Researcher: The target is the flagellar biosynthesis protein FlgN from Enterobacterales.

Target sequence: MKTENFSSILNKLHSALIELEALLIEEVSQLRKVQINPVSLQIISDNKKQLLSTISHYDEMRKQLEVTLKITAPYKNNPRIATSWEEIVKKIKISNELNNKVAGLLALHMEKSDRLNKLVKKSGSMIPTYGANGQTETASSGKVYNLSV

Starting minibinder sequence: DDDDDDDDDDDDELIKLFLKKLKHLPLDQLIKFVSILVDFLEEAIKDDDDDDDDDEENKEKLKMYKQVLKVLIKQKKN

Modelled complex:
Amino acid sequence: MKTENFSSILNKLHSALIELEALLIEEVSQLRKVQINPVSLQIISDNKKQLLSTISHYDEMRKQLEVTLKITAPYKNNPRIATSWEEIVKKIKISNELNNKVAGLLALHMEKSDRLNKLVKKSGSMIPTYGANGQTETASSGKVYNLSV
Amino acid sequence: DDDDDDDDDDDDELIKLFLKKLKHLPLDQLIKFVSILVDFLEEAIKDDDDDDDDDEENKEKLKMYKQVLKVLIKQKKN
């Protein structure tokens, strides 16, 4: 059987991944708000960094024990260990999906904000004051055109 | 359960690649996003110089968001 040290490492990995999932869920929630709070996002980012260090530490310990014990994921020779590993893999998949959603939401917010900044910088001169054809063209109008037609 | 991801022997790479993605990719985007917010607040403060009721709130946000940006940049370097 595997040593209790290996199971303890998997338990610590699983606990840290539970906390990471909760942080990612909160990050998605913050990014869905009408008004984005960068302070909340920075606090979440800071907490994620600490959890990632913890996960990295126990993952390295897991890999070291794999070599010593001559076992390999998914640990099918030990059902208890295999079940613990399966839960870890599920948490990683969930967190990866949440992280992709965070990245998508951030990209959307950056695109909207960048467009608005460019409009403000061009200032009131730019207002697309018409949809149609002003003069027409009106621009384009034109055709219109124009119509102008 | 892990049918969609049958590369279980990639565990040395799976967790490591996942951790690397989480550390860098969303952090880069967040830094860029906060930078855009800072730029927006700076423009709003400049244009609002005749009407200052909201200026103090925007100045406080600007100071706070600049500090957030500094913290995030330090996180990336670590």
């Amino acid at each position: 059987m595997k040593t209790e040290n290996f199971s303890s490492i998997l338990n610590k990995l699983h606990s840290a991944l539970i906390e990471l999932e909760a942080l990612l869920i909160e990050e998605v929630s913050q990014l869905r708000k009408v008004q984005i709070n960068p302070v909340s996002l920075q606090i979440i980012s800071d907490n994620k960094k600490q959890l990632l260090s913890t996960i990295s530490h126990y993952d390295e310990m897991r890999k070291q024990l794999e070599v010593t014990l001559k076992i390999t994921a998914p640990y099918k020779n030990n059902p208890r260990i295999a079940t613990s590993w399966e839960e870890i893999v599920k948490k990683i998949k969930i967190s990866n999906e949440l992280n992709n959603k965070v990245a998508g939401l951030l990209a959307l917010h950056m695109e909207k904000s960048d467009r608005l900044n460019k409009l403000v910088k061009k200032s009131g001169s730019m207002i697309p004051t018409y949809g149609a054809n002003g003069q027409t063209e009106t621009a384009s109008s034109g055709k219109v055109y124009n119509l102008s037609v | 359960d892990d049918d969609d991801d049958d590369d279980d022997d990639d565990d040395d790479e799976l967790i490591k690649l996942f951790l690397k993605k989480l550390k860098h990719l969303p952090l880069d985007q967040l830094i860029k996003f906060v930078s855009i917010l800072v730029d927006f607040l700076e423009e709003a403060i400049k244009d609002d110089d005749d009407d200052d009721d909201d200026d103090e709130e925007n100045k406080e946000k600007l100071k706070m968001y600049k500090q957030v940006l500094k913290v995030l940049i330090k996180q990336k370097k670590n």

Modeller: All structures and binding effects here are model predictions, and experiments might show otherwise.

Researcher: The first trial is D6->L, in the binder's first helix, where the aspartate has no stable contact with the target. Is it a predicted upgrade?

Modeller: Yes, an upgrade, and it becomes the current lead. Leucine rests against target N96. Binder D12 also gains hydrogen bonds to target T72 and the A73 backbone, while binder D8 leaves target P74. The benefit may come from the added packing or from that nearby adjustment.

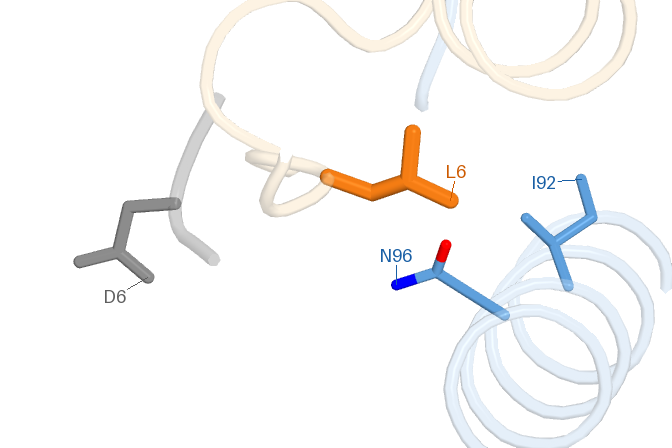
D6->L near target I92 and N96, with the old binder overlaid on the new pose, the old side chain gray, the new one orange and target residues blue. Dashes in these pictures mark polar contacts in a single prediction; the discussion ignores those that don't recur across predictions.

Researcher: Binder K32, in the same helix, lies against target M110. What does K32->F do to predicted affinity?

Modeller: It reduces it sharply, so the lysine stays. The variant has no reliable docked arrangement from which to read contacts. Perhaps a rigid ring cannot fit where a flexible chain does.

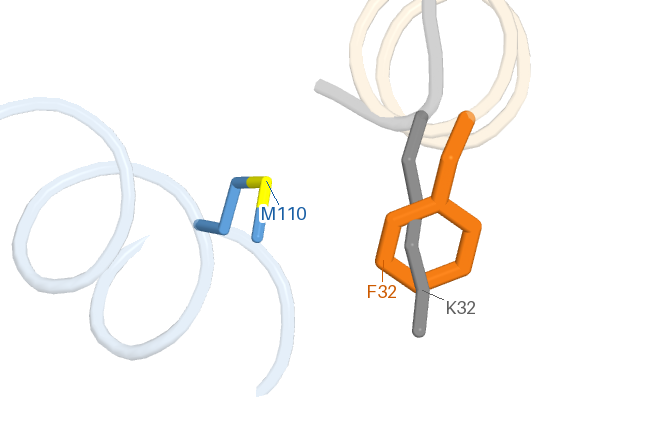
K32->F beside target M110, with the variant overlaid on the earlier design's pose.

Researcher: Binder D11 touches target A73, and binder F33 sits against target I36, L106, H109 and M110. Is modelled binding better after D11->N + F33->I, or not?

Modeller: Not better; about unchanged, so neither is kept. Asparagine adds packing and a hydrogen bond to target W85, while isoleucine retains only target H109 and M110. Elsewhere, binder F40 reaches target L116, and binder D12 loses its bond to target T72. Gains and losses may cancel.

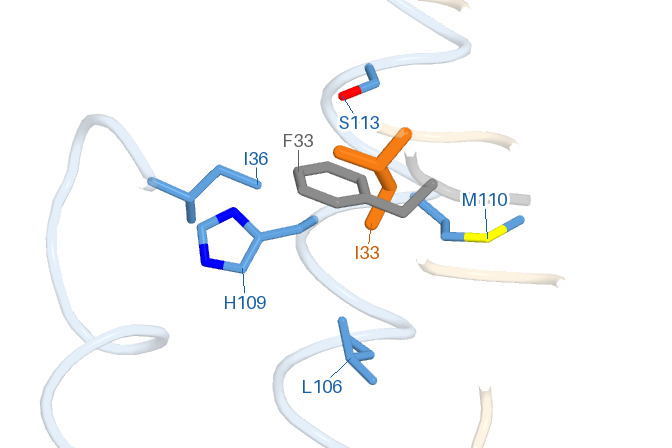
F33->I among target I36, L106, H109, M110 and S113.

Researcher: Is F33->L alone, replacing the ring on that same patch, harmful or helpful to the predicted complex?

Modeller: Helpful, and it joins the current lead. Leucine keeps target I36, H109 and M110 but gives up L106. The shorter reach suggests that fit matters more than bulk on this largely nonpolar patch.

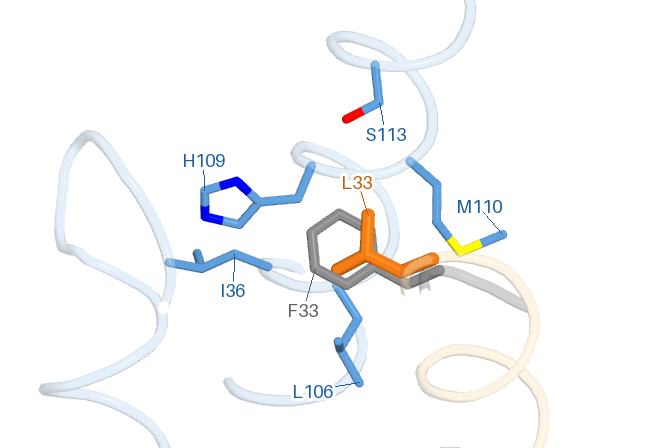
F33->L among target I36, L106, H109, M110 and S113.

Researcher: Binder E13 forms a salt bridge with target K63, and binder L33 has the contacts you just described. Would E13->R + L33->A hurt the binder's predicted grip?

Modeller: Yes, it would weaken it, so both are dropped. Arginine loses the salt bridge, and alanine only grazes target I36, L106 and M110. Binder V34 picks up target P38, but binder D12 loses target T72. Either charge reversal or lost packing could be responsible.

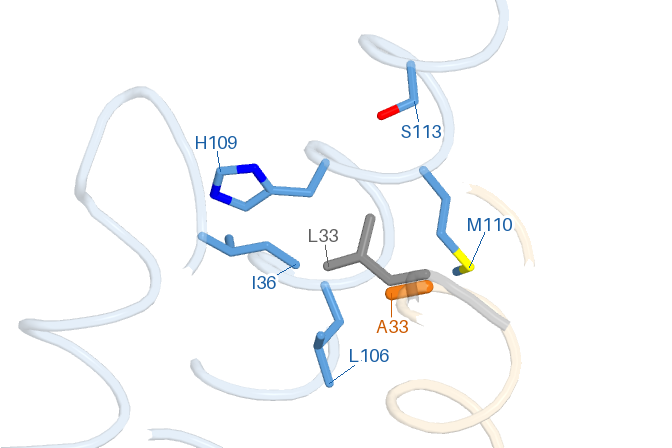
L33->A with target I36, L106, H109, M110 and S113.

Researcher: Binder D4, near the start of the first helix, makes no lasting target contact. Would the D4->S variant be preferred over the current lead?

Modeller: No, neither is predicted to bind better, so D4 remains. Serine doesn't engage the target either, which probably explains the tie.

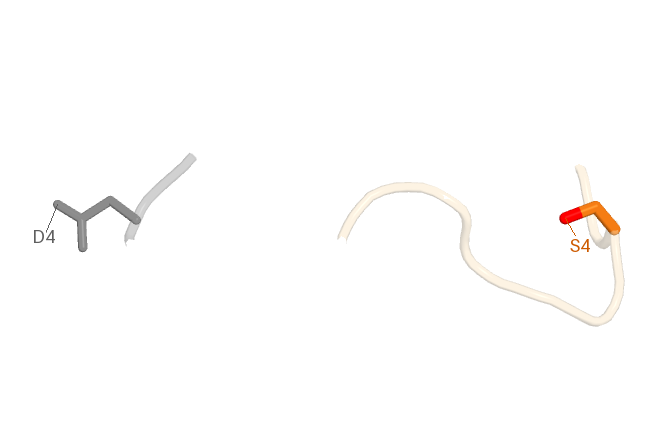
D4->S with the old binder overlaid on the new pose and no target residue close enough to draw.

Researcher: Binder D8 just brushes target A73, and N58, in the binder's second helix, has no regular partner on the target. Is D8->N + N58->G an upgrade?

Modeller: No, more of a sidegrade in the predictions, and it isn't kept. Neither new residue holds a target contact, so there seems to be little at stake.

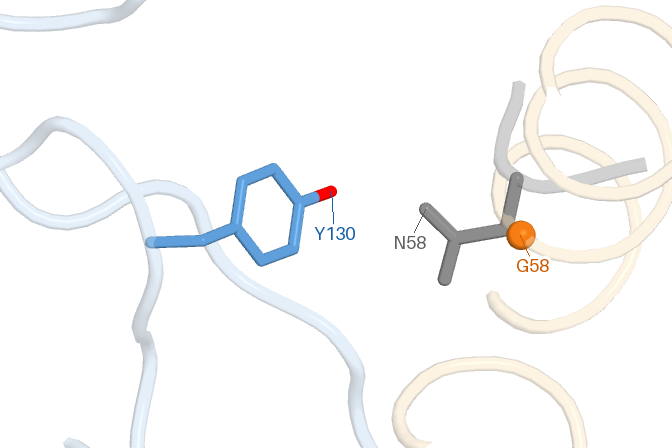
N58->G with target Y130.

Researcher: Binder Q29, in the first helix, hydrogen-bonds to the backbone of target A103 and lies against target A103, L106 and M110. What does Q29->E do to expected affinity?

Modeller: It reduces it, so glutamine stays. Glutamate still touches target L106 and M110 but loses A103 altogether. Glutamine's amide can donate a hydrogen bond to a backbone carbonyl and a charged carboxylate cannot, which is the likely reason.

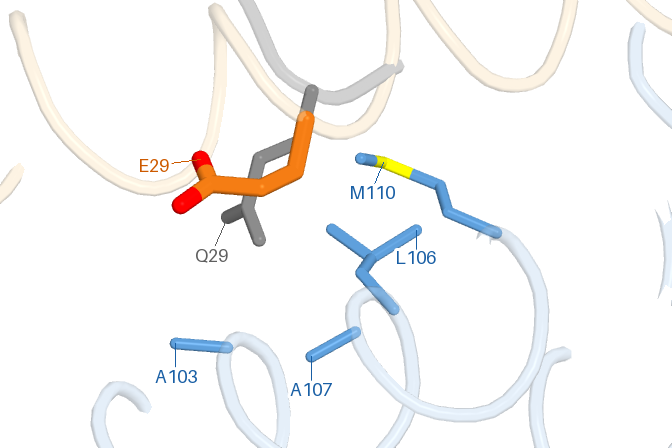
Q29->E beside target A103, L106, A107 and M110.

Researcher: Binder L22, also in the first helix, nestles against target L20, L52 and N99. Is binding better after L22->Y, or not?

Modeller: It's predicted to be far worse, and is discarded. The binder docks differently, with tyrosine against target N99, N100 and A103 and hydrogen-bonded to N100. The ring probably cannot fit the nonpolar site by the target's leucines.

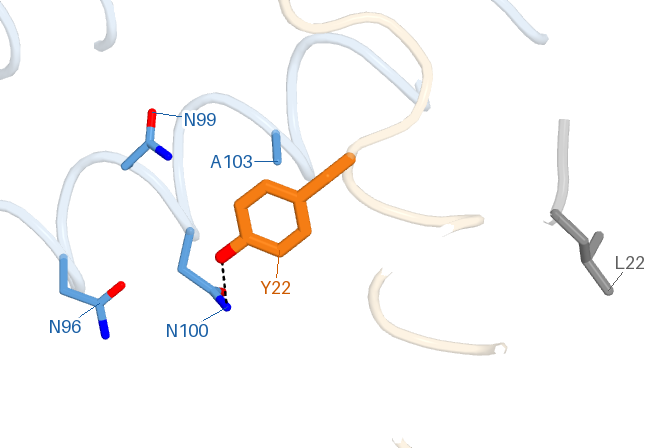
L22->Y near target N96, N99, N100 and A103, with the old binder overlaid on the new pose.

Researcher: Binder L33 meets target I36, H109 and M110, while M64 in the binder's second helix meets target V39. Is L33->H + M64->A harmful or helpful?

Modeller: Harmful to the modelled complex, so the current lead stands. Histidine keeps leucine's partners, but alanine no longer reaches target V39. The cost could lie in that gap, in putting a polar ring on a greasy patch, or both.

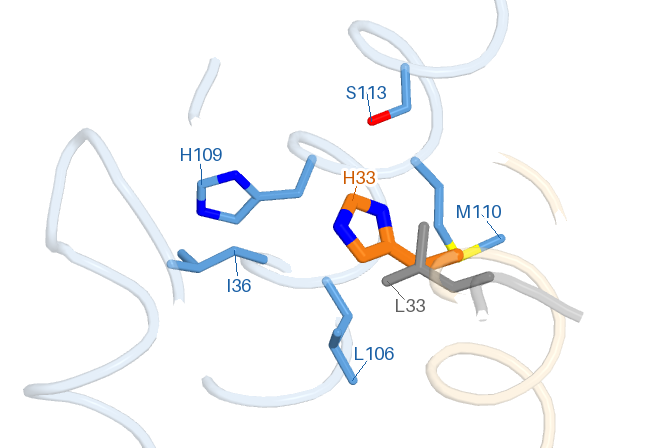
L33->H among target I36, L106, H109, M110 and S113.

Researcher: Binder L14, in the first helix, leans on target V89 and I92. Would L14->H hurt the grip?

Modeller: Yes, predicted binding weakens, and leucine is retained. Histidine holds neither partner, presumably because it is too polar for them. Binder D11 moves onto target V89, but binder D12 loses hydrogen bonds to target R62 and T72, and binder E13 loses its salt bridge. Binder D12 and K16 also end up near like charges, target D59 and K63 respectively.

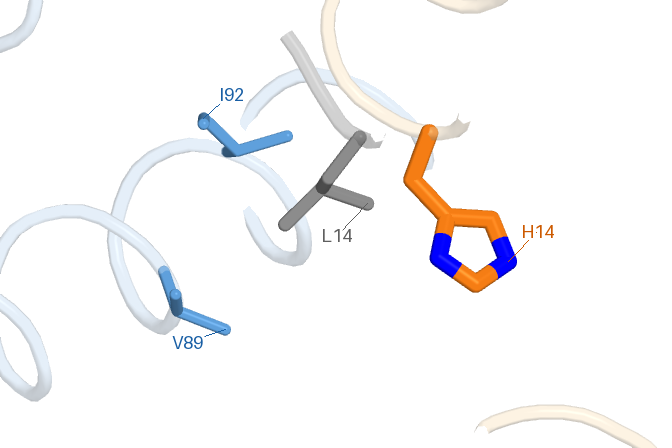
L14->H beside target V89 and I92.

Researcher: Binder V71, in the second helix, touches target Q42. Would the V71->A variant be preferred over the current lead?

Modeller: No, their predicted binding is about equal, so valine stays. Alanine still reaches target Q42, and far away binder D8 gains a salt bridge with target K93. Valine's extra bulk seems dispensable.

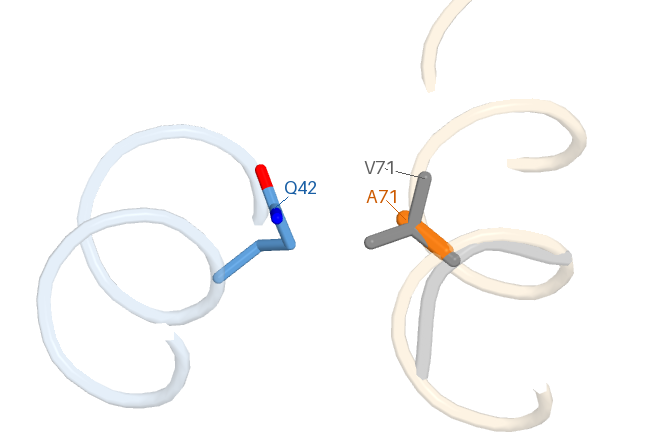
V71->A beside target Q42.

Researcher: Back at binder L22, against target L20, L52 and N99, is L22->R an upgrade?

Modeller: No, a predicted downgrade, and it isn't adopted. Arginine keeps target L52, swaps L20 for L24 and hydrogen-bonds to N99, but puts its positive charge near target K48. The polar contacts of binder D12 and E13 suffer too. Together with tyrosine, this suggests the site suits a compact nonpolar residue, even when a larger one offers a hydrogen bond.

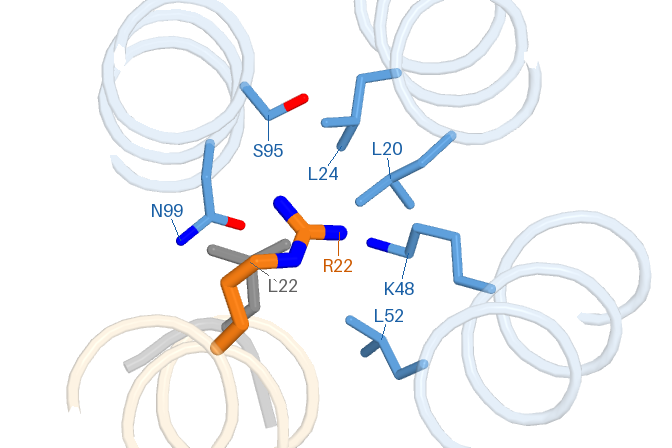
L22->R among target L20, L24, K48, L52, S95 and N99.

Researcher: Binder L33 contacts target I36, H109 and M110, and the binder's terminal N78 skims target K49. What does L33->I + N78->W do to affinity?

Modeller: It reduces it in the predictions, so neither carries forward. Isoleucine trades target I36 for L106. Tryptophan settles against target K49, but binder Q75 loses its backbone hydrogen bond to that lysine. Both isoleucine variants lack the contact with target I36, hinting at a poorer shape match than leucine, though neither isolates the mutation.

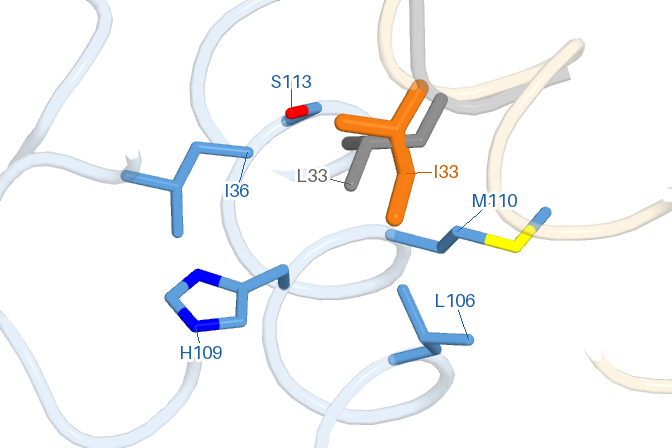
L33->I among target I36, L106, H109, M110 and S113.

Researcher: Binder Q29 has its hydrogen bond to target A103, along with packing on target A103, L106 and M110. Is binding better after Q29->F, or not?

Modeller: It's predicted to be worse, so glutamine stays again. Phenylalanine preserves the packing partners, and binder L22 gains target L24, but the hydrogen bond disappears. Glutamate loses it too, which points to that bond as the reason glutamine suits this spot.

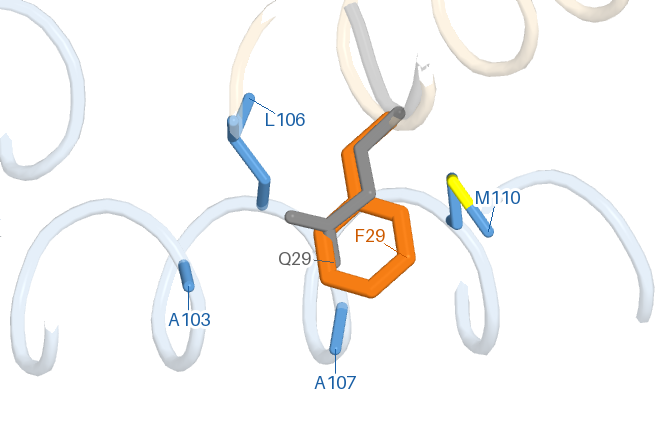
Q29->F beside target A103, L106, A107 and M110.

Researcher: In the binder's first helix, L19 lies against target L52, I55 and S56, and binder I36 against target S113. Is L19->V + I36->L harmful or helpful?

Modeller: Helpful, by prediction, and both enter the current lead. Valine keeps target L52 and I55 but releases S56. The new leucine spans target M110, S113 and D114, and makes a backbone hydrogen bond with target N117. Binder F40 also bonds to target N117, binder F18 reaches target L17, and binder E43 reaches target V120. The helix may be seating more fully, but neither mutation can take the credit alone.

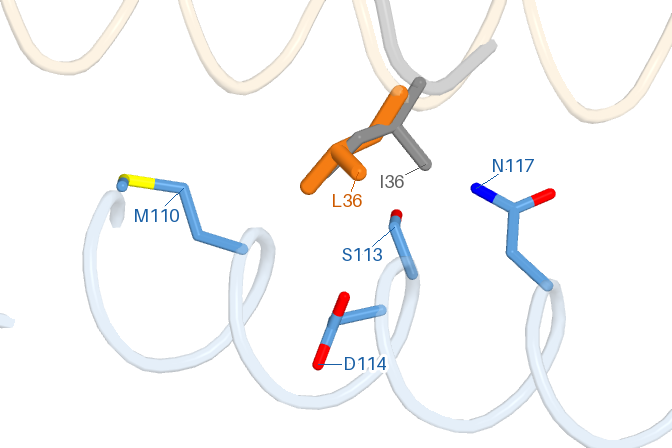
I36->L beside target M110, S113, D114 and N117.

Researcher: Which design is best overall?

Modeller: The one carrying D6->L + L19->V + F33->L + I36->L. It is predicted to bind far better than the start, with a confidently modelled interface.

Final sequence: DDDDDLDDDDDDELIKLFVKKLKHLPLDQLIKLVSLLVDFLEEAIKDDDDDDDDDEENKEKLKMYKQVLKVLIKQKKN

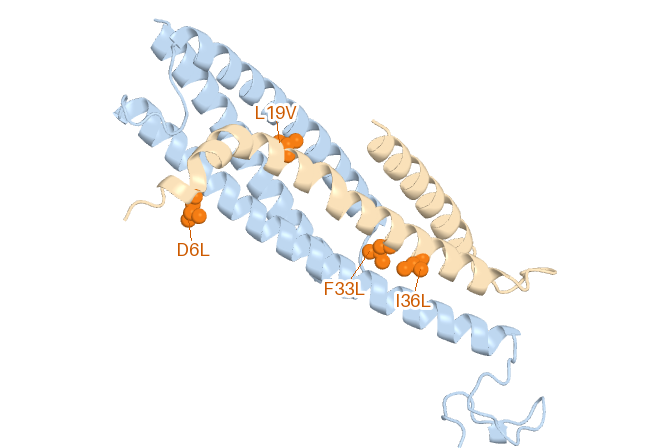
The whole final complex, with the target pale blue, the binder pale orange and side chains that differ from the start as orange spheres.

Researcher: What does this target want from a binder?

Modeller: The predictions favor a long helix with well-fitted nonpolar side chains. Binder L14, I15 and F18 gather around target I92, V19 and L22 meet target L52, and L33 and L36 flank target M110. Leucine fares best of the residues tried at binder positions 14, 22 and 33. It is also favored over aspartate at binder position 6, although its contact with target N96 does not persist in the final design.

Among polar residues, the predictions favor binder Q29, bonded to the backbone of target A103, and the flexible binder K32. Binder D12 and K21 also bond to the target, at R62 and at N96 and N100 respectively, but are never varied. The second helix adds packing around target P38, V39 and Q42, where binder position 71 tolerates a smaller residue.

The changes to avoid are bulky or charged residues at binder position 22, histidine at 14, phenylalanine at 32 and losing the hydrogen bond at 29. A new contact is no guarantee of better predicted binding when it displaces a well-fitted one.